# Redesigning a minibinder against a glycosyl transferase

The target was a glycosyl transferase from the Terrabacteria group.

Target sequence: MIFACAGSRPYQFNRLFEELDRLVASGDVGGEVFAQIGASTYEPRSFPFEHFMEPEDFKAAEERADIVISHGASGSIMGALNAGKKVIAVARLARYGEHINDHQVAINETLAREGLVLNVADMADLGPAIRALQSGEVELRAWRNDNPTAIVDAIDEFIQESFHD

Starting binder sequence: SKFEEAKEKLRERIKITKDPEVKEMYEKDLEILEAYEDPEMRKEAREQLLSAEPKQLINLAEILGLENLKSVQFWIIQNQ

The two are predicted to dock like this:
């Protein structure tokens, strides 16, 4: 099952849902699809969707999913990774009226560089990314629980190095 | 040194910042750096870091130039 989500922001993400709908309708992507489309005005025709979901229902959809297609907000991506899901990150872009700025691009690139997500910048790559994960052609690194003191350890070590001599 | 440069950056930001919450955050970060100057206070300074709010830790990491370390980036993403 694929869960695609736009989050709770008041900005549309039509670009994502238009492409996903085309892929499912054409048969390029198989399997069950469910979407949370948020403020998007495009309503998919080939799979069920909700505009907004209660947090409990959203979490249940994430838990059912094998692949999460996330709108690129760090909280959404990390929620799916913590649930052990395969993640395709698609950043909202200001030039399409999807967000005020493009900060999510850098986050997605960092996570992809570490092998934690597939980053999709061009919607033409969405279908291939989904198929690569479904077939096992691409395997993502498992997210392990974070080091809750990582930032403190880095700060402490850096400052102590300043006094080493 | 980078340590001394970090203290000077915080002092300058404290002078020019008008938002009292942000100013207090900078003041707390500076206090932690000043505590590290005394070797006998470094354990307590680290304990202050462990109890600090995420915003305070993120600001201090950026002041120290640590924002590009992978472990710091993942922590920030997780705790924003």

All structures and binding outcomes here were computed by a prediction model, not measured.

## 1. Position 73

The model suggested that swapping Q to F at position 73 left affinity higher than before. In binder helix 5, Q73 had no stable partner, whereas F73 rested against target T110, probably adding buried surface. Binder Q78 also gained a hydrogen bond to target W143. This design became the reference, the basis for further swaps and comparisons.

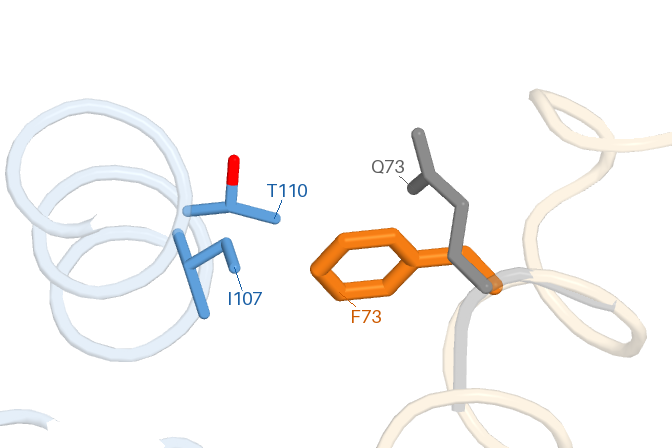
Q to F at position 73, with the old side chain gray, the new one orange, and target I107 and T110 blue. Throughout, dashed lines are the polar contacts of just the one model drawn; the text goes by what most predictions agree on, which may be fewer bonds.

## 2. Position 73

Logged F to K at position 73. Predicted affinity: worsened. Lysine gave up the packing on target T110 and sat near target R113, where like charges may have repelled. Binder I77 also lost target S74, and binder Q78 lost its hydrogen bonds to target N82 and W143. F73 stayed.

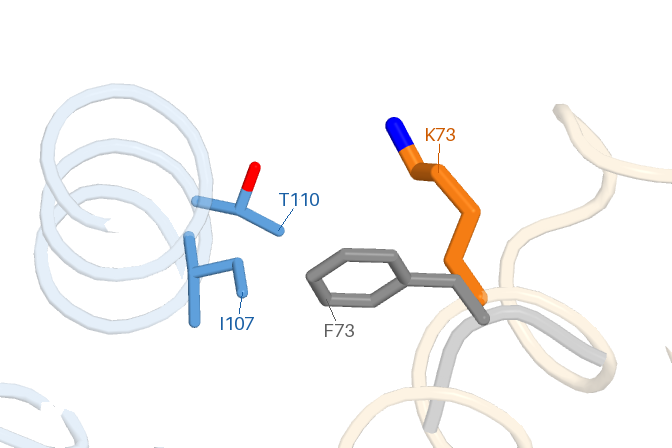
F to K at position 73, beside target I107 and T110.

## 3. Positions 42, 50 and 74

Entry for R to N at position 42, L to Q at position 50 and F to T at position 74. Predicted verdict: greatly impaired binder. In the reference, helix 3 residues R42 and L50 met target F163 and T149/V152, respectively, while F74 in helix 5 lay against target L111, E114, L116 and W143. The variant could not be placed reliably, so its contacts were unknown and no single swap could be blamed. All were dropped.

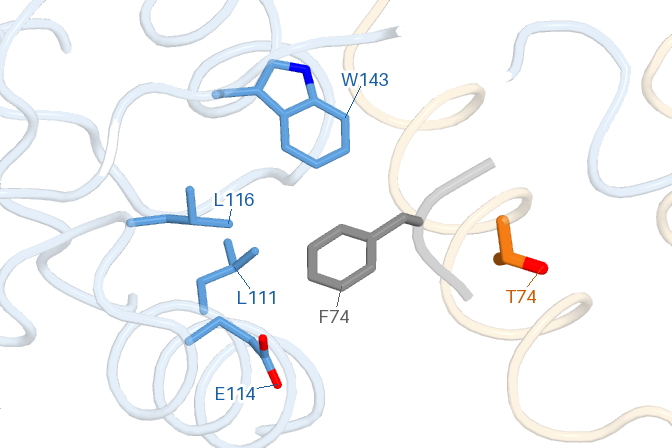
F to T at position 74, overlaid on the earlier design's pose, with target L111, E114, L116 and W143.

## 4. Positions 69, 71 and 77

Given L to R at position 69, S to D at position 71 and I to M at position 77, the binder was expected to bind better. Loop residue L69 had only grazed target A154; R69 packed there and formed a salt bridge with target E157. D71, like the serine, scarcely reached target A150. M77 kept isoleucine's contacts with target S74 and M78 and extended to I107 and L111. Either the charge pair or the added hydrophobic packing could have helped, but the step did not separate them. All three swaps entered the reference.

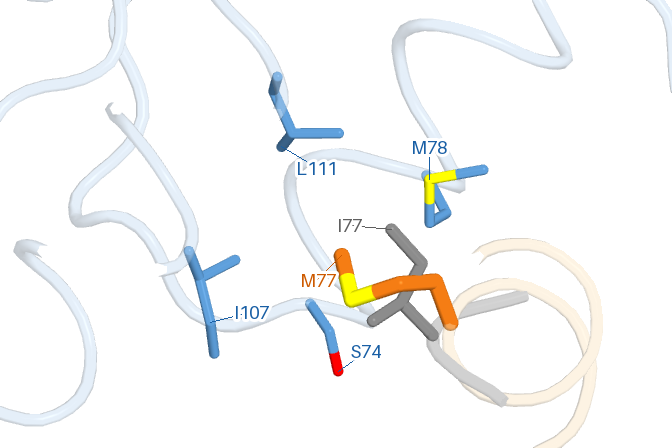
I to M at position 77, with target S74, M78, I107 and L111.

## 5. Positions 3, 33 and 74

As for F to K at position 3, L to T at position 33 and F to Y at position 74, predicted binding ended up far worse. In helix 1, F3 had covered target I159, S162 and F163, but K3 retained only F163. In helix 2, L33 had packed against target I159, which T33 merely brushed. Y74 lost target L111 and hydrogen-bonded to E114 and R141. Each swap brought a polar group to a largely hydrophobic surface, a plausible cost. None was kept.

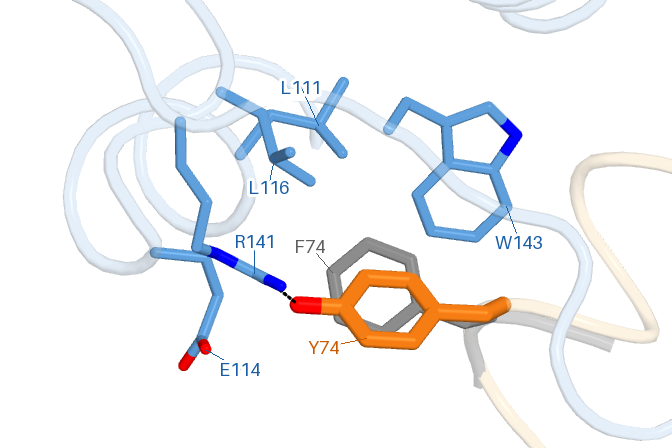
F to Y at position 74, among target L111, E114, L116, R141 and W143.

## 6. Position 61

The model suggested that A to S at position 61 left affinity about where it was. Both small side chains touched target I151 from helix 4, and the hydroxyl found no bonding partner on the target. The reference kept A61.

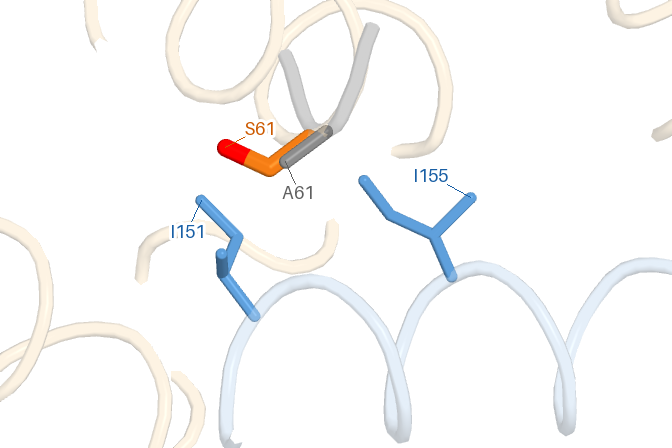
A to S at position 61, near target I151 and I155.

## 7. Position 78

Logged Q to N at position 78. Computed affinity: worsened. In helix 5, Q78 had hydrogen-bonded to target W143 and leaned on N145. Asparagine instead touched target M78 and bonded to N82. Being a carbon shorter, it may have been unable to reach the earlier partners. Q78 stayed.

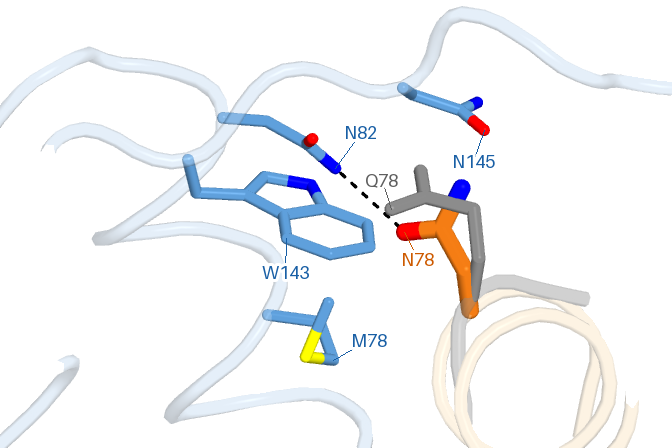
Q to N at position 78, with target M78, N82, W143 and N145.

## 8. Positions 57, 64 and 75

Entry for L to I at position 57, L to V at position 64 and W to M at position 75. Modelled verdict: severely impaired binder. In helix 4, I57 preserved the contacts with target I151 and V152, while the shorter V64 kept F158 but lost I155 and I159. In helix 5, M75 held target I151 but gave up P148 and A150, including tryptophan's hydrogen bond to the P148 backbone.

Binder R46 also lost its salt bridge to target D156, and binder L66 lost target F158. These losses apparently outweighed new packing by binder D71 and F73, though each swap's share was unclear. The reference stood.

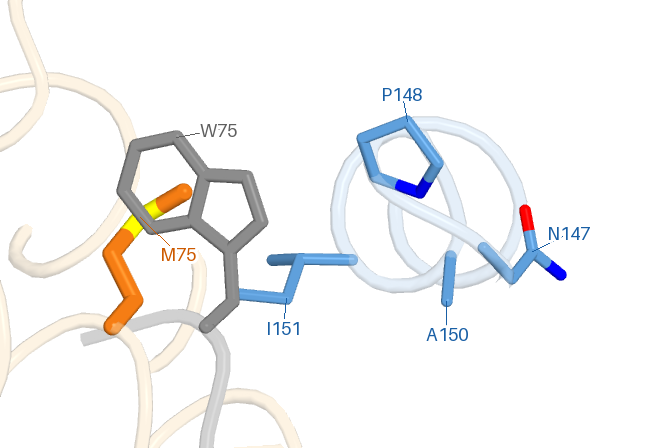
W to M at position 75, beside target N147, P148, A150 and I151.

## 9. Position 73

With F to L at position 73, the binder was expected to bind far worse. Leucine hardly reached target T110, where the ring had packed. Hydrophobicity alone therefore seemed insufficient, although this small contact change did not explain the size of the drop. F73 remained.

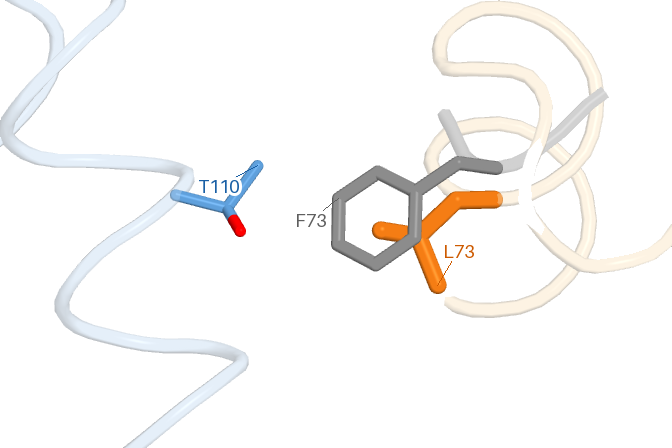
F to L at position 73, next to target T110.

## 10. Position 36

As for Y to M at position 36, the binder was predicted to bind about as well as before. This helix 2 position kept target I159 but lost its hydrogen bond and packing with D156, and binder L33, R46 and L64 also shed some packing. The tyrosine's hydrogen bond thus appeared dispensable. The swap was not adopted.

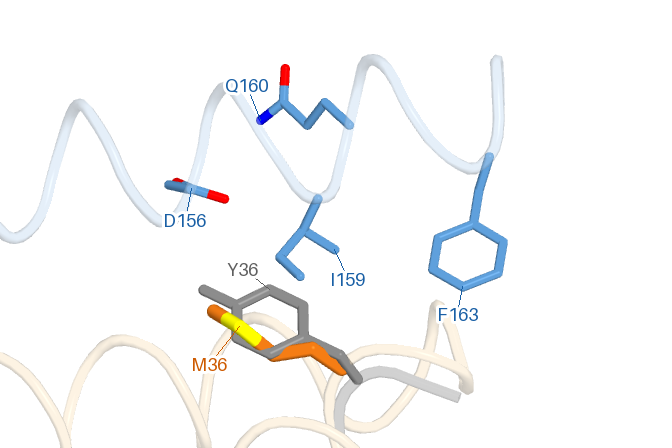
Y to M at position 36, with target D156, I159, Q160 and F163.

## 11. Position 3

The model suggested that F to L at position 3 left affinity essentially unchanged. Leucine lost target S162 but still covered I159 and F163, while binder R46 and L64 lost some packing. A smaller hydrophobic side chain seemed adequate here. The reference retained F3.

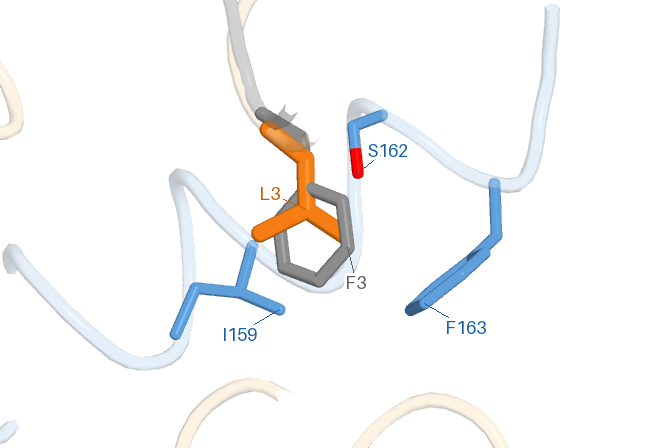
F to L at position 3, near target I159, S162 and F163.

## 12. Position 50

Logged L to E at position 50. Predicted affinity: maintained. Leucine had rested on target V152, which glutamate only skimmed, so that contact probably contributed little. L50 stayed.

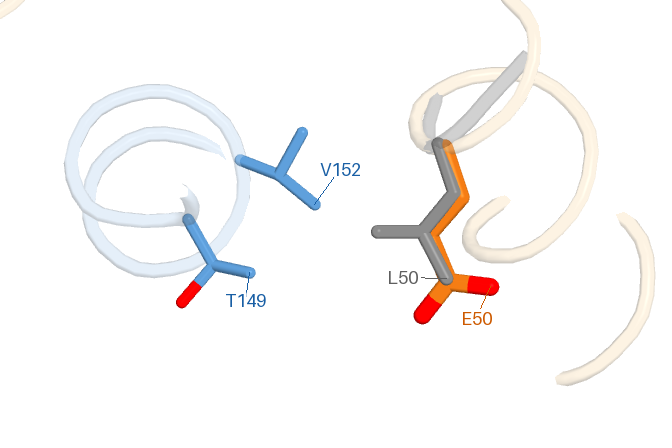
L to E at position 50, beside target T149 and V152.

## 13. Position 74

Entry for F to Y at position 74, this time alone. Computed verdict: greatly impaired binder. Tyrosine kept target L116 and W143 and hydrogen-bonded to E114, but lost L111. Binder Q78 also left target W143 and N145 for M78. Accommodating the hydroxyl may have displaced the ring, costing more than the new bond returned. This swap could have sufficed for the large drop in step 5, and it was discarded.

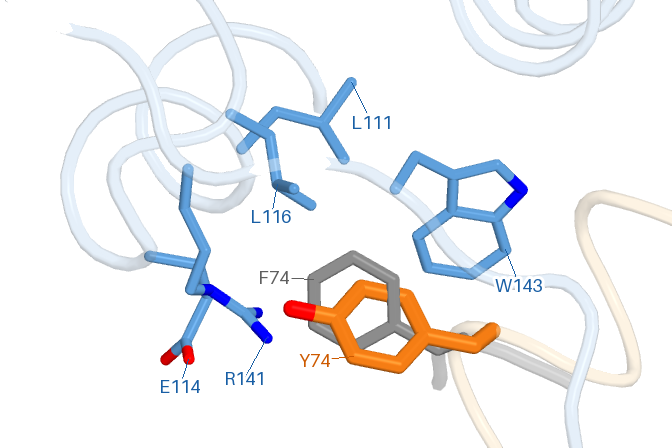
F to Y at position 74, with target L111, E114, L116, R141 and W143.

## 14. Position 75

Given W to F at position 75, the binder was expected to bind worse. Phenylalanine kept target I151 but lost P148 and A150, and it lacked the indole NH that had bonded to the P148 backbone. Methionine had lost the same contacts in step 8, suggesting that tryptophan's breadth, its donor or both mattered. Binder A61 also took over L64's contact with target I155. W75 stayed.

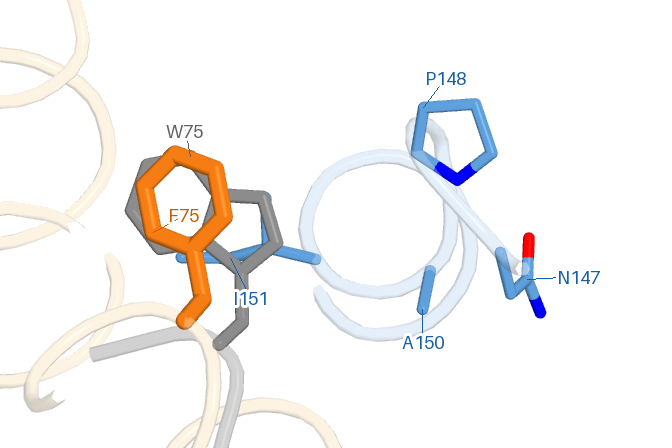
W to F at position 75, near target N147, P148, A150 and I151.

## 15. Position 57

As for L to I at position 57, modelled binding ended up about the same. Both isomers packed against target I151 and V152, so branching seemed unimportant here. That pointed to positions 64 and 75 as the likelier sources of the loss in step 8. The reference kept L57.

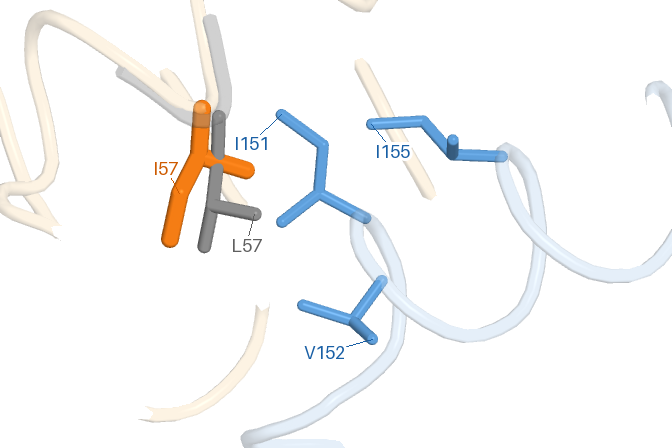
L to I at position 57, with target I151, V152 and I155.

## 16. Position 74

The model suggested that F to M at position 74 raised affinity. Methionine retained target L111, L116 and W143 and traded E114 for M78, while binder F73 gained target L111. A flexible, nonpolar chain probably fitted this hydrophobic patch better than either the phenylalanine or the tyrosine ring. This design became the reference.

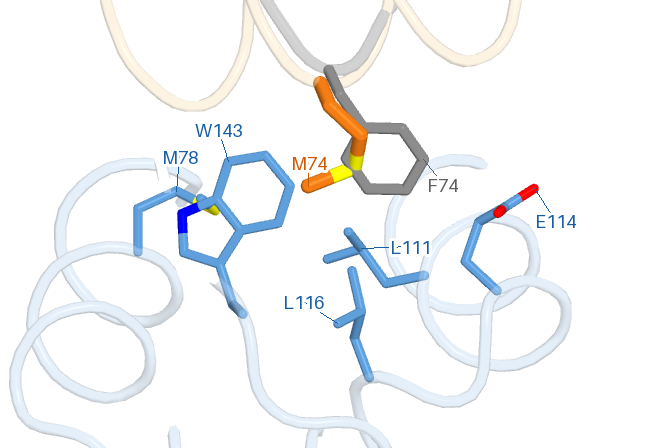
F to M at position 74, among target M78, L111, E114, L116 and W143.

## 17. Position 42

Logged R to Y at position 42. Predicted affinity: maintained. Arginine had lain against target F163, and tyrosine met Q160 instead, apparently an even exchange. R42 stayed.

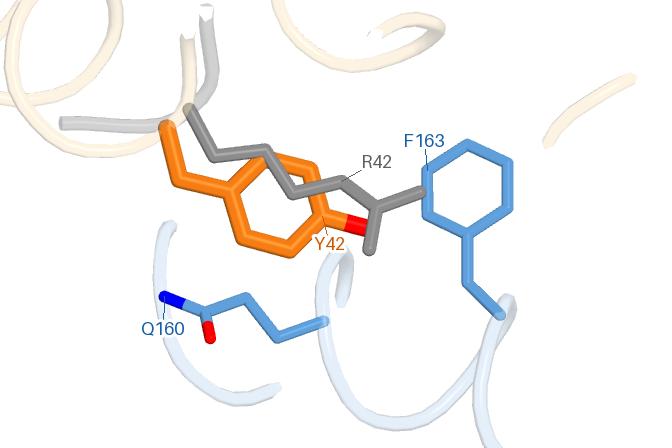
R to Y at position 42, beside target Q160 and F163.

## 18. Position 77

Entry for M to F at position 77. Predicted verdict: severely impaired binder. The ring kept all of methionine's partners and added target I77, and binder L50 gained target T149. However, binder F73, M74 and W75 lost their packing on target L111, M78 and P148, respectively. The rigid ring may have made room for itself at its neighbours' expense. M77 was retained.

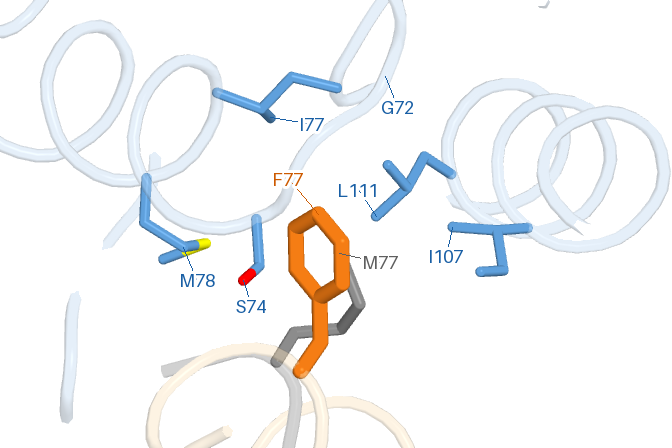
M to F at position 77, with target G72, S74, I77, M78, I107 and L111.

## The final design

The best design came from step 16 and was predicted, in a confident pose, to bind far better than the start. It carried L to R at position 69, S to D at position 71, Q to F at position 73, F to M at position 74 and I to M at position 77.

Final binder sequence: SKFEEAKEKLRERIKITKDPEVKEMYEKDLEILEAYEDPEMRKEAREQLLSAEPKQLINLAEILGLENRKDVFMWIMQNQ

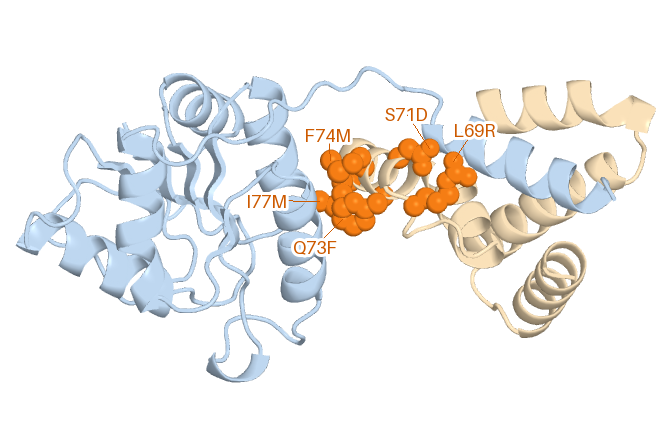
The final complex, with the target pale blue, the binder pale orange and side chains that differ from the start as orange spheres.

## What the predictions favored

Binder helix 5 was the most sensitive region tested. The predictions favored phenylalanine at 73 against target T110, and flexible, nonpolar methionines at 74 and 77 around target M78 and L111. They also favored tryptophan at 75 and glutamine at 78, hydrogen-bonded to the target's P148 backbone and W143, respectively. Binder R69 paired with target E157, though it arrived together with D71 and M77 and its own benefit remained uncertain.

Binder helices 1 to 4 covered the target's hydrophobic stripe of I151, V152, I155, F158, I159 and F163, flanked by salt bridges from binder R46 to target D153 and D156. The single swaps tried at binder positions 3, 36, 42, 50, 57 and 61 were tolerated without predicted gain, while 33 and 64 were never tested alone.

The predictions argued against lysine or leucine at 73, tyrosine at 74, a smaller ring at 75, phenylalanine at 77 and a shorter amide at 78. They favored side chains that extended helix 5's packing while preserving their neighbours' contacts.